User: The target is a DUF4911 domain-containing protein from unclassified Desulfobacteraceae.

Target sequence: METIRKYYRAERKDIGFLRFIFEACDGIAVLTTLDPAQGRVVLCIAPGCESEAEMVLQCTNIRMEEITEGETTWR

Starting nanobody, numbered sequentially: QVQLVESGGGLVQAGGSLRLSCGASGTFDHIGIMGWYRQASGKQRELVASITLVLRPRYADSVKGRFTISRDNAKNTVYLQMNSLKPEDTAVYYCKASVSYRGEILDYWGQGTQVTVSS

All structures and changes in binding here are computed, not measured.

What happens with leucine in place of the nanobody's Ile33, valine in place of Leu53 and tyrosine in place of Ser98?

Expert: Predicted binding is much weaker. The original residues, one from each CDR loop, together cover target Phe17, Phe20, Ala24 and Thr60. The edited design has no reliable placement, so no single edit can be blamed.

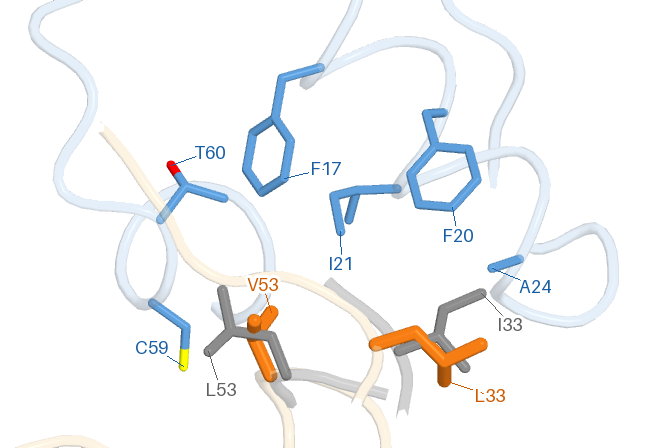
Leu53 to valine and Ile33 to leucine near target Phe17 and Phe20, with old side chains gray, new ones orange and target residues blue. In every panel, a dashed line is a polar contact in that particular model; the discussion ignores those that don't recur across predictions.

User: And tyrosine in place of His30, in CDR1?

Expert: The design is predicted to bind far worse. Histidine rests against target Phe17, Thr60 and Ile62 and hydrogen-bonds to the Thr60 backbone. Tyrosine yields no dependable pose; perhaps its longer, rigid ring fits poorly here.

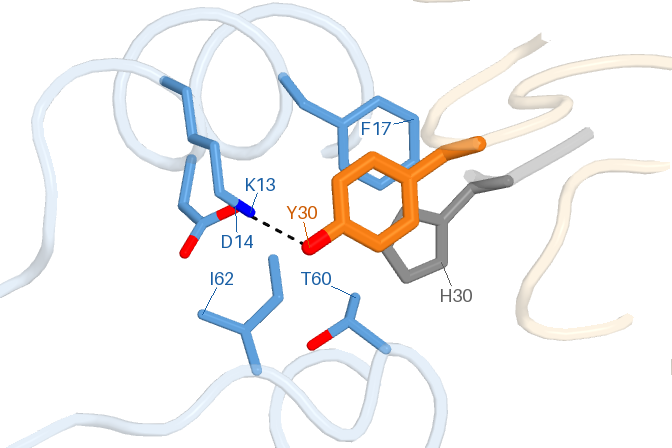
His30 to tyrosine, near target Phe17, Thr60 and Ile62.

User: What about leucine in place of Arg56, in CDR2?

Expert: Predicted binding is about the same. Leucine still touches target Cys25 but cannot make arginine's hydrogen bonds to the backbone of Cys25 and Asp26, suggesting those are dispensable. The starting design remains the template for further edits.

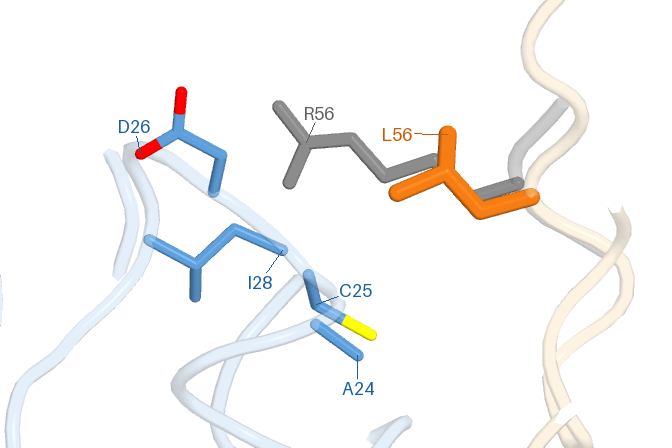
Arg56 to leucine, beside target Cys25 and Asp26.

User: Phenylalanine in place of Arg56, with threonine in place of Ile105?

Expert: That pair is predicted to bind much worse, and its position is uncertain. In CDR3, Ile105 lies against target Phe17 and Phe20. A smaller, polar threonine may cover those rings poorly, though the edits aren't separated here.

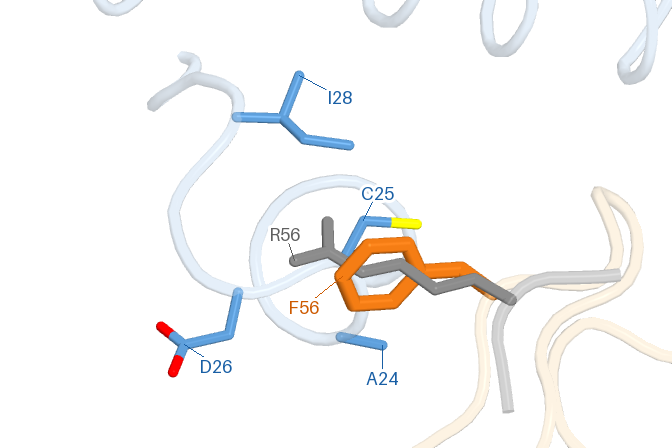
Arg56 to phenylalanine, near target Cys25, Asp26 and Ile28.

User: How about asparagine in place of both Gly32 and Ser100, and valine in place of Ile105?

Expert: Predicted binding is far weaker, with no trustworthy pose. In the template, binder Gly32 grazes target Phe17, Phe20 and Ile21, while Ser100 and Ile105 both meet Phe17. Added amides and a shorter side chain could each disturb this nonpolar patch.

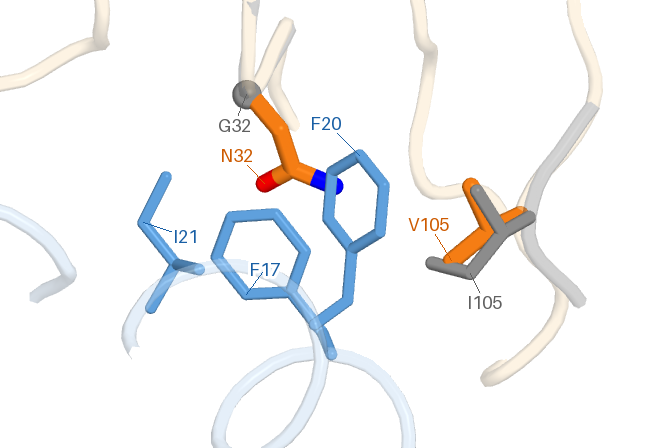
Gly32 to asparagine and Ile105 to valine, overlaid on the earlier pose near target Phe17, Phe20 and Ile21.

User: Phenylalanine in place of Leu53, and isoleucine in place of Ser98?

Expert: This design is predicted to bind much worse. Leu53 sits against target Phe17 and Thr60, and Ser98 against Phe20. Both replacements are hydrophobic but bulkier, so crowding is plausible, although no convincing complex emerges to show it.

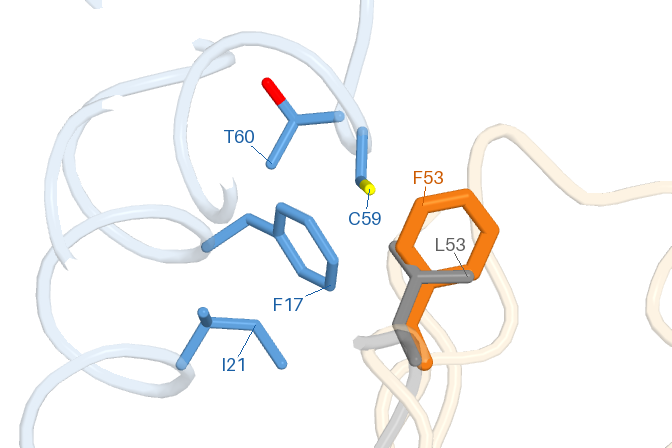
Leu53 to phenylalanine, near target Phe17 and Thr60.

User: What of lysine in place of His30, arginine in place of Thr52 and aspartate in place of Leu53?

Expert: Predicted binding is much weaker, with no settled pose. Thr52 normally touches target Ala24 and Cys25, and the other two meet Phe17 and Thr60. Burying charges against this largely nonpolar surface is probably costly.

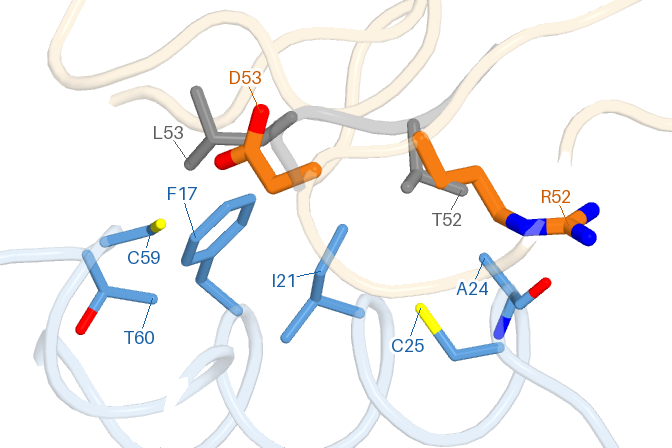
Thr52 to arginine and Leu53 to aspartate, overlaid on the earlier pose near target Phe17, Ala24 and Cys25.

User: Arginine in place of both His30 and Ser100?

Expert: Together they make predicted binding far weaker. Both original residues contact target Phe17. The design cannot be placed reliably, leaving open whether one arginine or the combination is responsible.

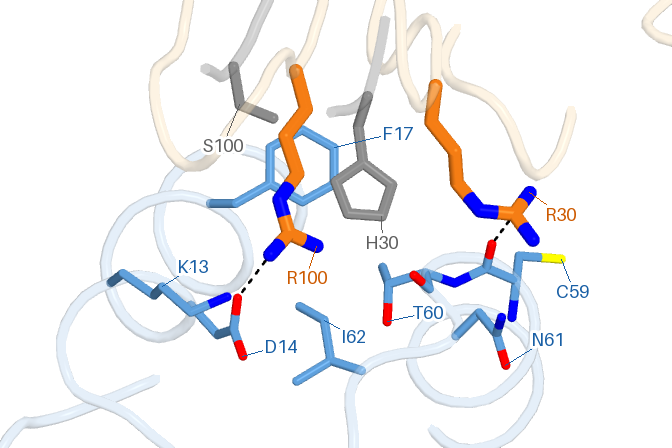
His30 and Ser100 to arginine, near target Lys13, Asp14 and Phe17.

User: And valine in place of Thr52?

Expert: It is predicted to bind better, and becomes the template. Valine has threonine's shape with a methyl replacing the hydroxyl, which likely suits the nonpolar surroundings: it keeps target Ala24 and Cys25 and adds Ile21. Nearby, binder Leu55 gains target Val56 and Cys59, and binder Arg56 forms a salt bridge with target Glu52. Binder His30 loses target Thr60, and binder Val54 loses target Val56.

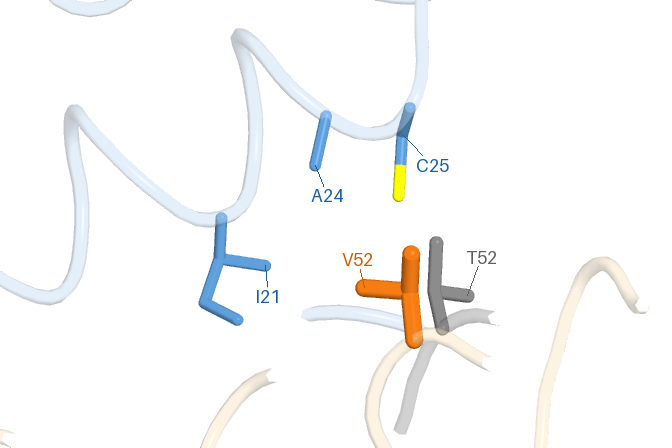
Thr52 to valine, beside target Ile21, Ala24 and Cys25.

User: Serine in place of Leu55, with phenylalanine in place of Ile105?

Expert: Predicted binding is much weaker, and the pose is unresolved. Serine may give up leucine's hydrophobic contact with target Met55, Val56 and Cys59, or the new ring may crowd target Phe17 and Phe20.

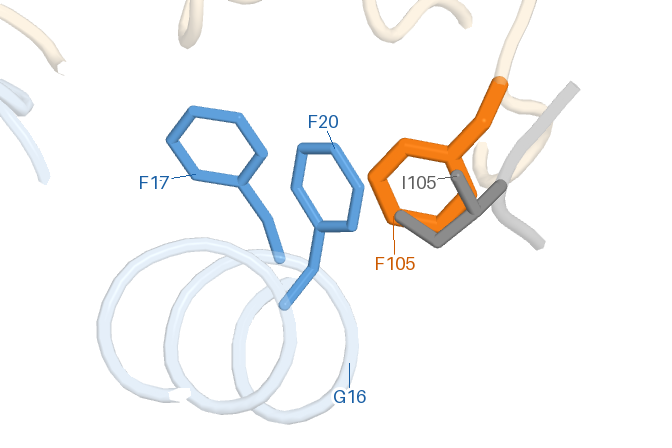
Ile105 to phenylalanine, near target Gly16, Phe17 and Phe20.

User: What does phenylalanine in place of Arg56 do alone?

Expert: Predicted binding barely changes, so the template stays. The ring lies against target Cys25, Ile28 and Val56, perhaps offsetting the lost salt bridge to Glu52 and hydrogen bond to Asp26. This casts suspicion on threonine at binder position 105 in the earlier pair, though the template differed.

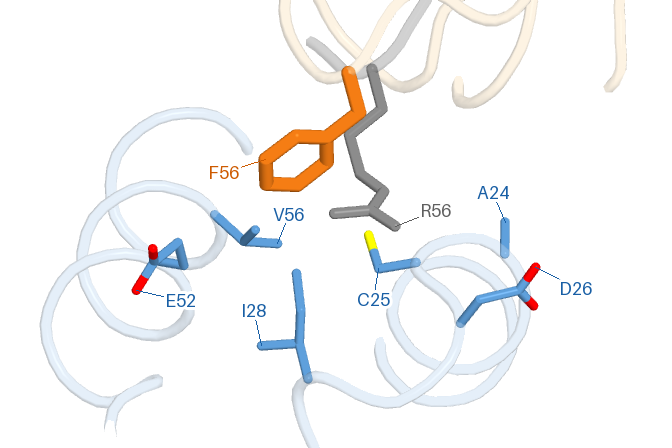
Arg56 to phenylalanine, near target Cys25, Ile28 and Val56.

User: Asparagine in place of Asp29, and tyrosine in place of Gly32?

Expert: The design is predicted to bind far worse, without a credible pose. Asp29 has no consistent target contact, whereas Gly32 skims target Phe17 and Ile21. That makes the bulky tyrosine the likelier cause.

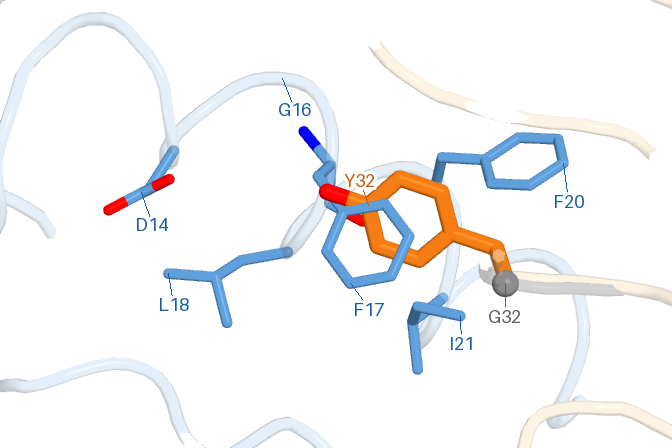
Gly32 to tyrosine, overlaid on the earlier pose near target Phe17, Phe20 and Ile21.

User: What about arginine in place of His30, threonine in place of Val54 and valine in place of Leu55?

Expert: Predicted binding is stronger, and all three enter the template. Arginine keeps target Phe17 and Ile62, turns a hydrogen bond with Asp14 into a salt bridge and bonds to the Thr60 backbone, despite approaching the like-charged Lys13. Binder Thr54 only brushes target Cys59, as valine did, and binder Val55 keeps target Met55 and Cys59 but loses Val56. Binder Arg58 also gains a salt bridge with target Asp26. No edit can take sole credit.

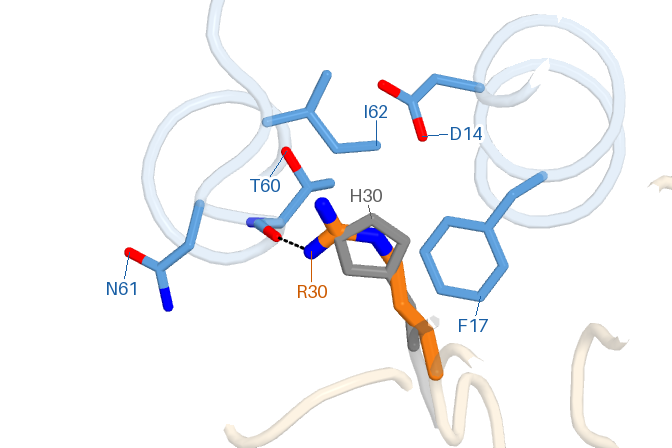
His30 to arginine, near target Asp14, Phe17, Thr60 and Ile62.

User: Lysine in place of Arg58, in CDR2?

Expert: There is little change in predicted binding. Lysine preserves the salt bridge with target Asp26, so either positive side chain seems to serve. The template keeps arginine.

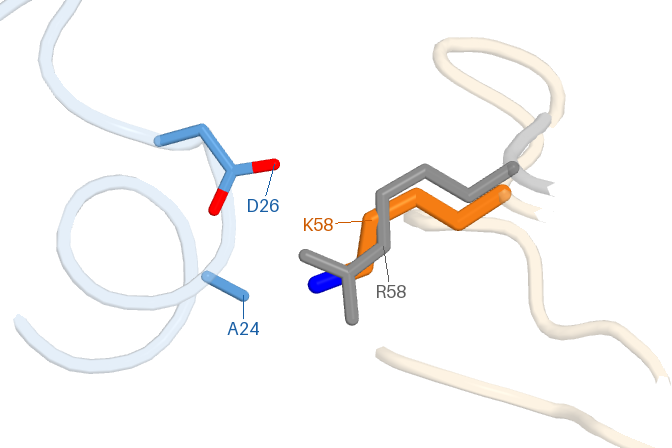
Arg58 to lysine, near target Ala24 and Asp26.

User: Asparagine in place of Gly32, valine in place of Ile33 and isoleucine in place of Val52?

Expert: This is predicted to bind much worse, with no reliable placement. The original residues cover target Phe17, Phe20, Ile21, Ala24 and Cys25. Added bulk at binder position 32 or 52 may hold the loops away from that helix.

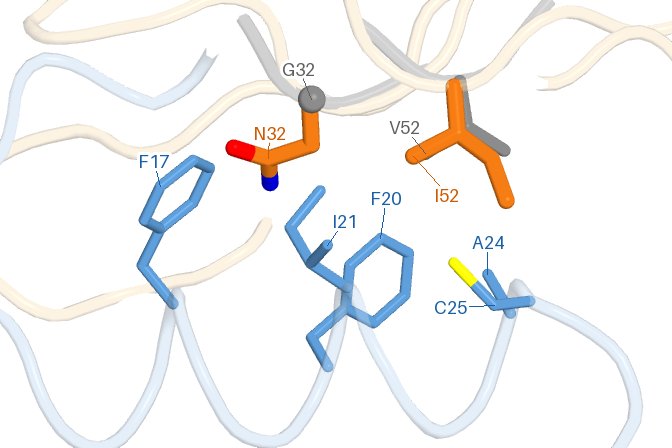
Val52 to isoleucine and Gly32 to asparagine, near target Phe17, Ile21 and Ala24.

User: Lysine in place of Arg56, with glycine in place of Ser100?

Expert: Predicted binding holds roughly level, and neither is kept. Lysine retains the salt bridge with target Glu52 but loses Ile28 and the hydrogen bond to Cys25. Glycine makes only glancing contact with target Phe17, so serine's side chain appears to contribute little.

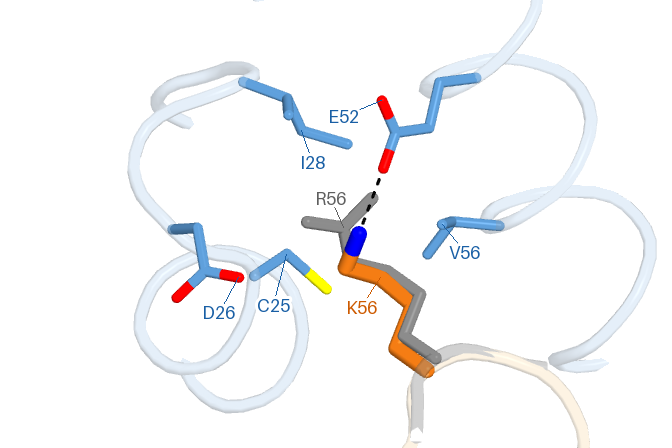
Arg56 to lysine, near target Cys25, Ile28 and Glu52.

User: And proline in place of Gly32?

Expert: Predicted binding is far weaker, with no dependable pose. Glycine's slight contact with target Phe17 and Ile21 hardly explains this. Since every design replacing it fares similarly, the loop may need its small size or backbone freedom.

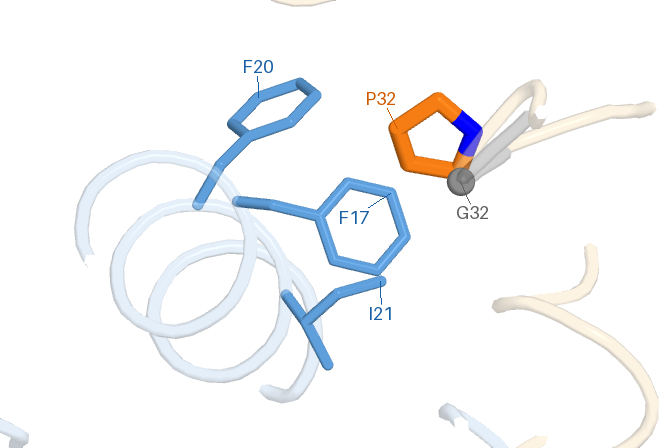
Gly32 to proline, near target Phe17, Phe20 and Ile21.

User: Isoleucine in place of Val55, lysine in place of Arg58 and threonine in place of Ser98?

Expert: The design is predicted to bind about as well as the template, which stays. Isoleucine adds target Val56, lysine still pairs with Asp26 and threonine still touches Phe20. These conservative edits largely preserve the contacts.

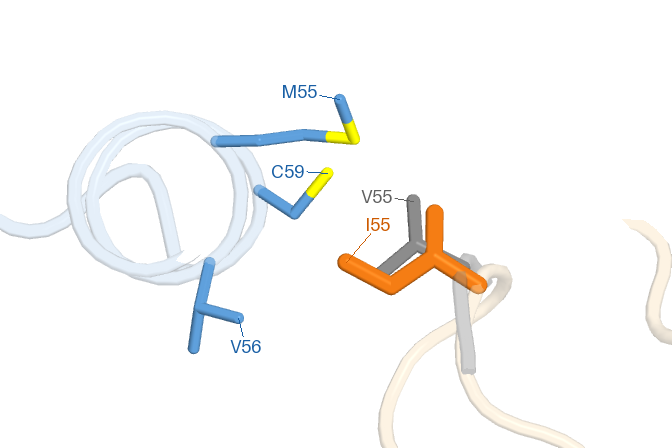
Val55 to isoleucine, beside target Met55, Val56 and Cys59.

User: Valine in place of Ile33, and methionine in place of Arg56?

Expert: Predicted binding is stronger, and both are kept. Valine holds target Phe20 but loses Ala24. Methionine gives up target Cys25 and the Glu52 salt bridge, lying instead against target Ile28 and Val56. Its flexible, nonpolar chain may fit well there, but leucine and phenylalanine brought no gain, and the valine could matter too.

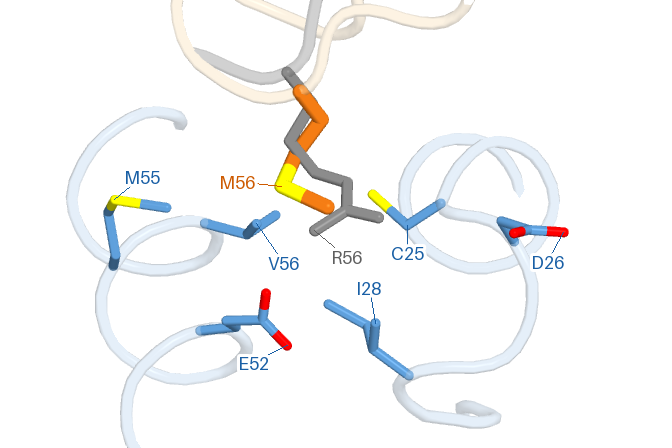
Arg56 to methionine, near target Ile28, Glu52 and Val56.

User: Which design is best overall, and what does this target want?

Expert: The one just described, carrying Arg30, Val33, Val52, Thr54, Val55 and Met56. It is predicted to bind far better than the start, with moderate confidence in its interface.

Its sequence: QVQLVESGGGLVQAGGSLRLSCGASGTFDRIGVMGWYRQASGKQRELVASIVLTVMPRYADSVKGRFTISRDNAKNTVYLQMNSLKPEDTAVYYCKASVSYRGEILDYWGQGTQVTVSS

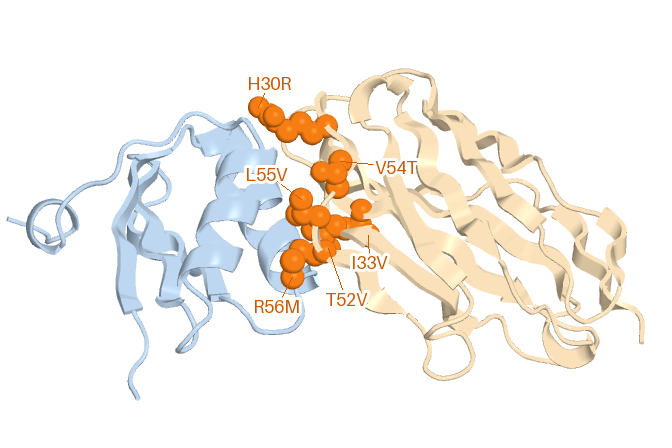
The final complex, with the target pale blue, the binder pale orange and side chains that differ from the start as orange spheres.

The predictions favor modest hydrophobic side chains against the target's helices. Binder Val52 covers target Ile21, Ala24 and Cys25, and is the only edit that improves predicted binding alone. Binder Leu53 spans target Phe17, Ile21, Val56, Cys59 and Thr60. Binder Val33 and Ile105 meet target Phe20, and an aliphatic residue at binder position 55 covers target Met55 and Cys59.

Around that core, they favor arginine at binder position 30, against target Phe17 and Ile62, and a positive charge at 58 for target Asp26. Binder position 56 is tolerant, with methionine in the best design, while 98 and 100 accept small residues.

They argue against tyrosine at binder position 30 and against replacing Gly32. Charges at 52 or 53, bulk at 98 or 100, and edits to Leu53 or Ile105 also look unfavorable, though that evidence comes only from combined edits.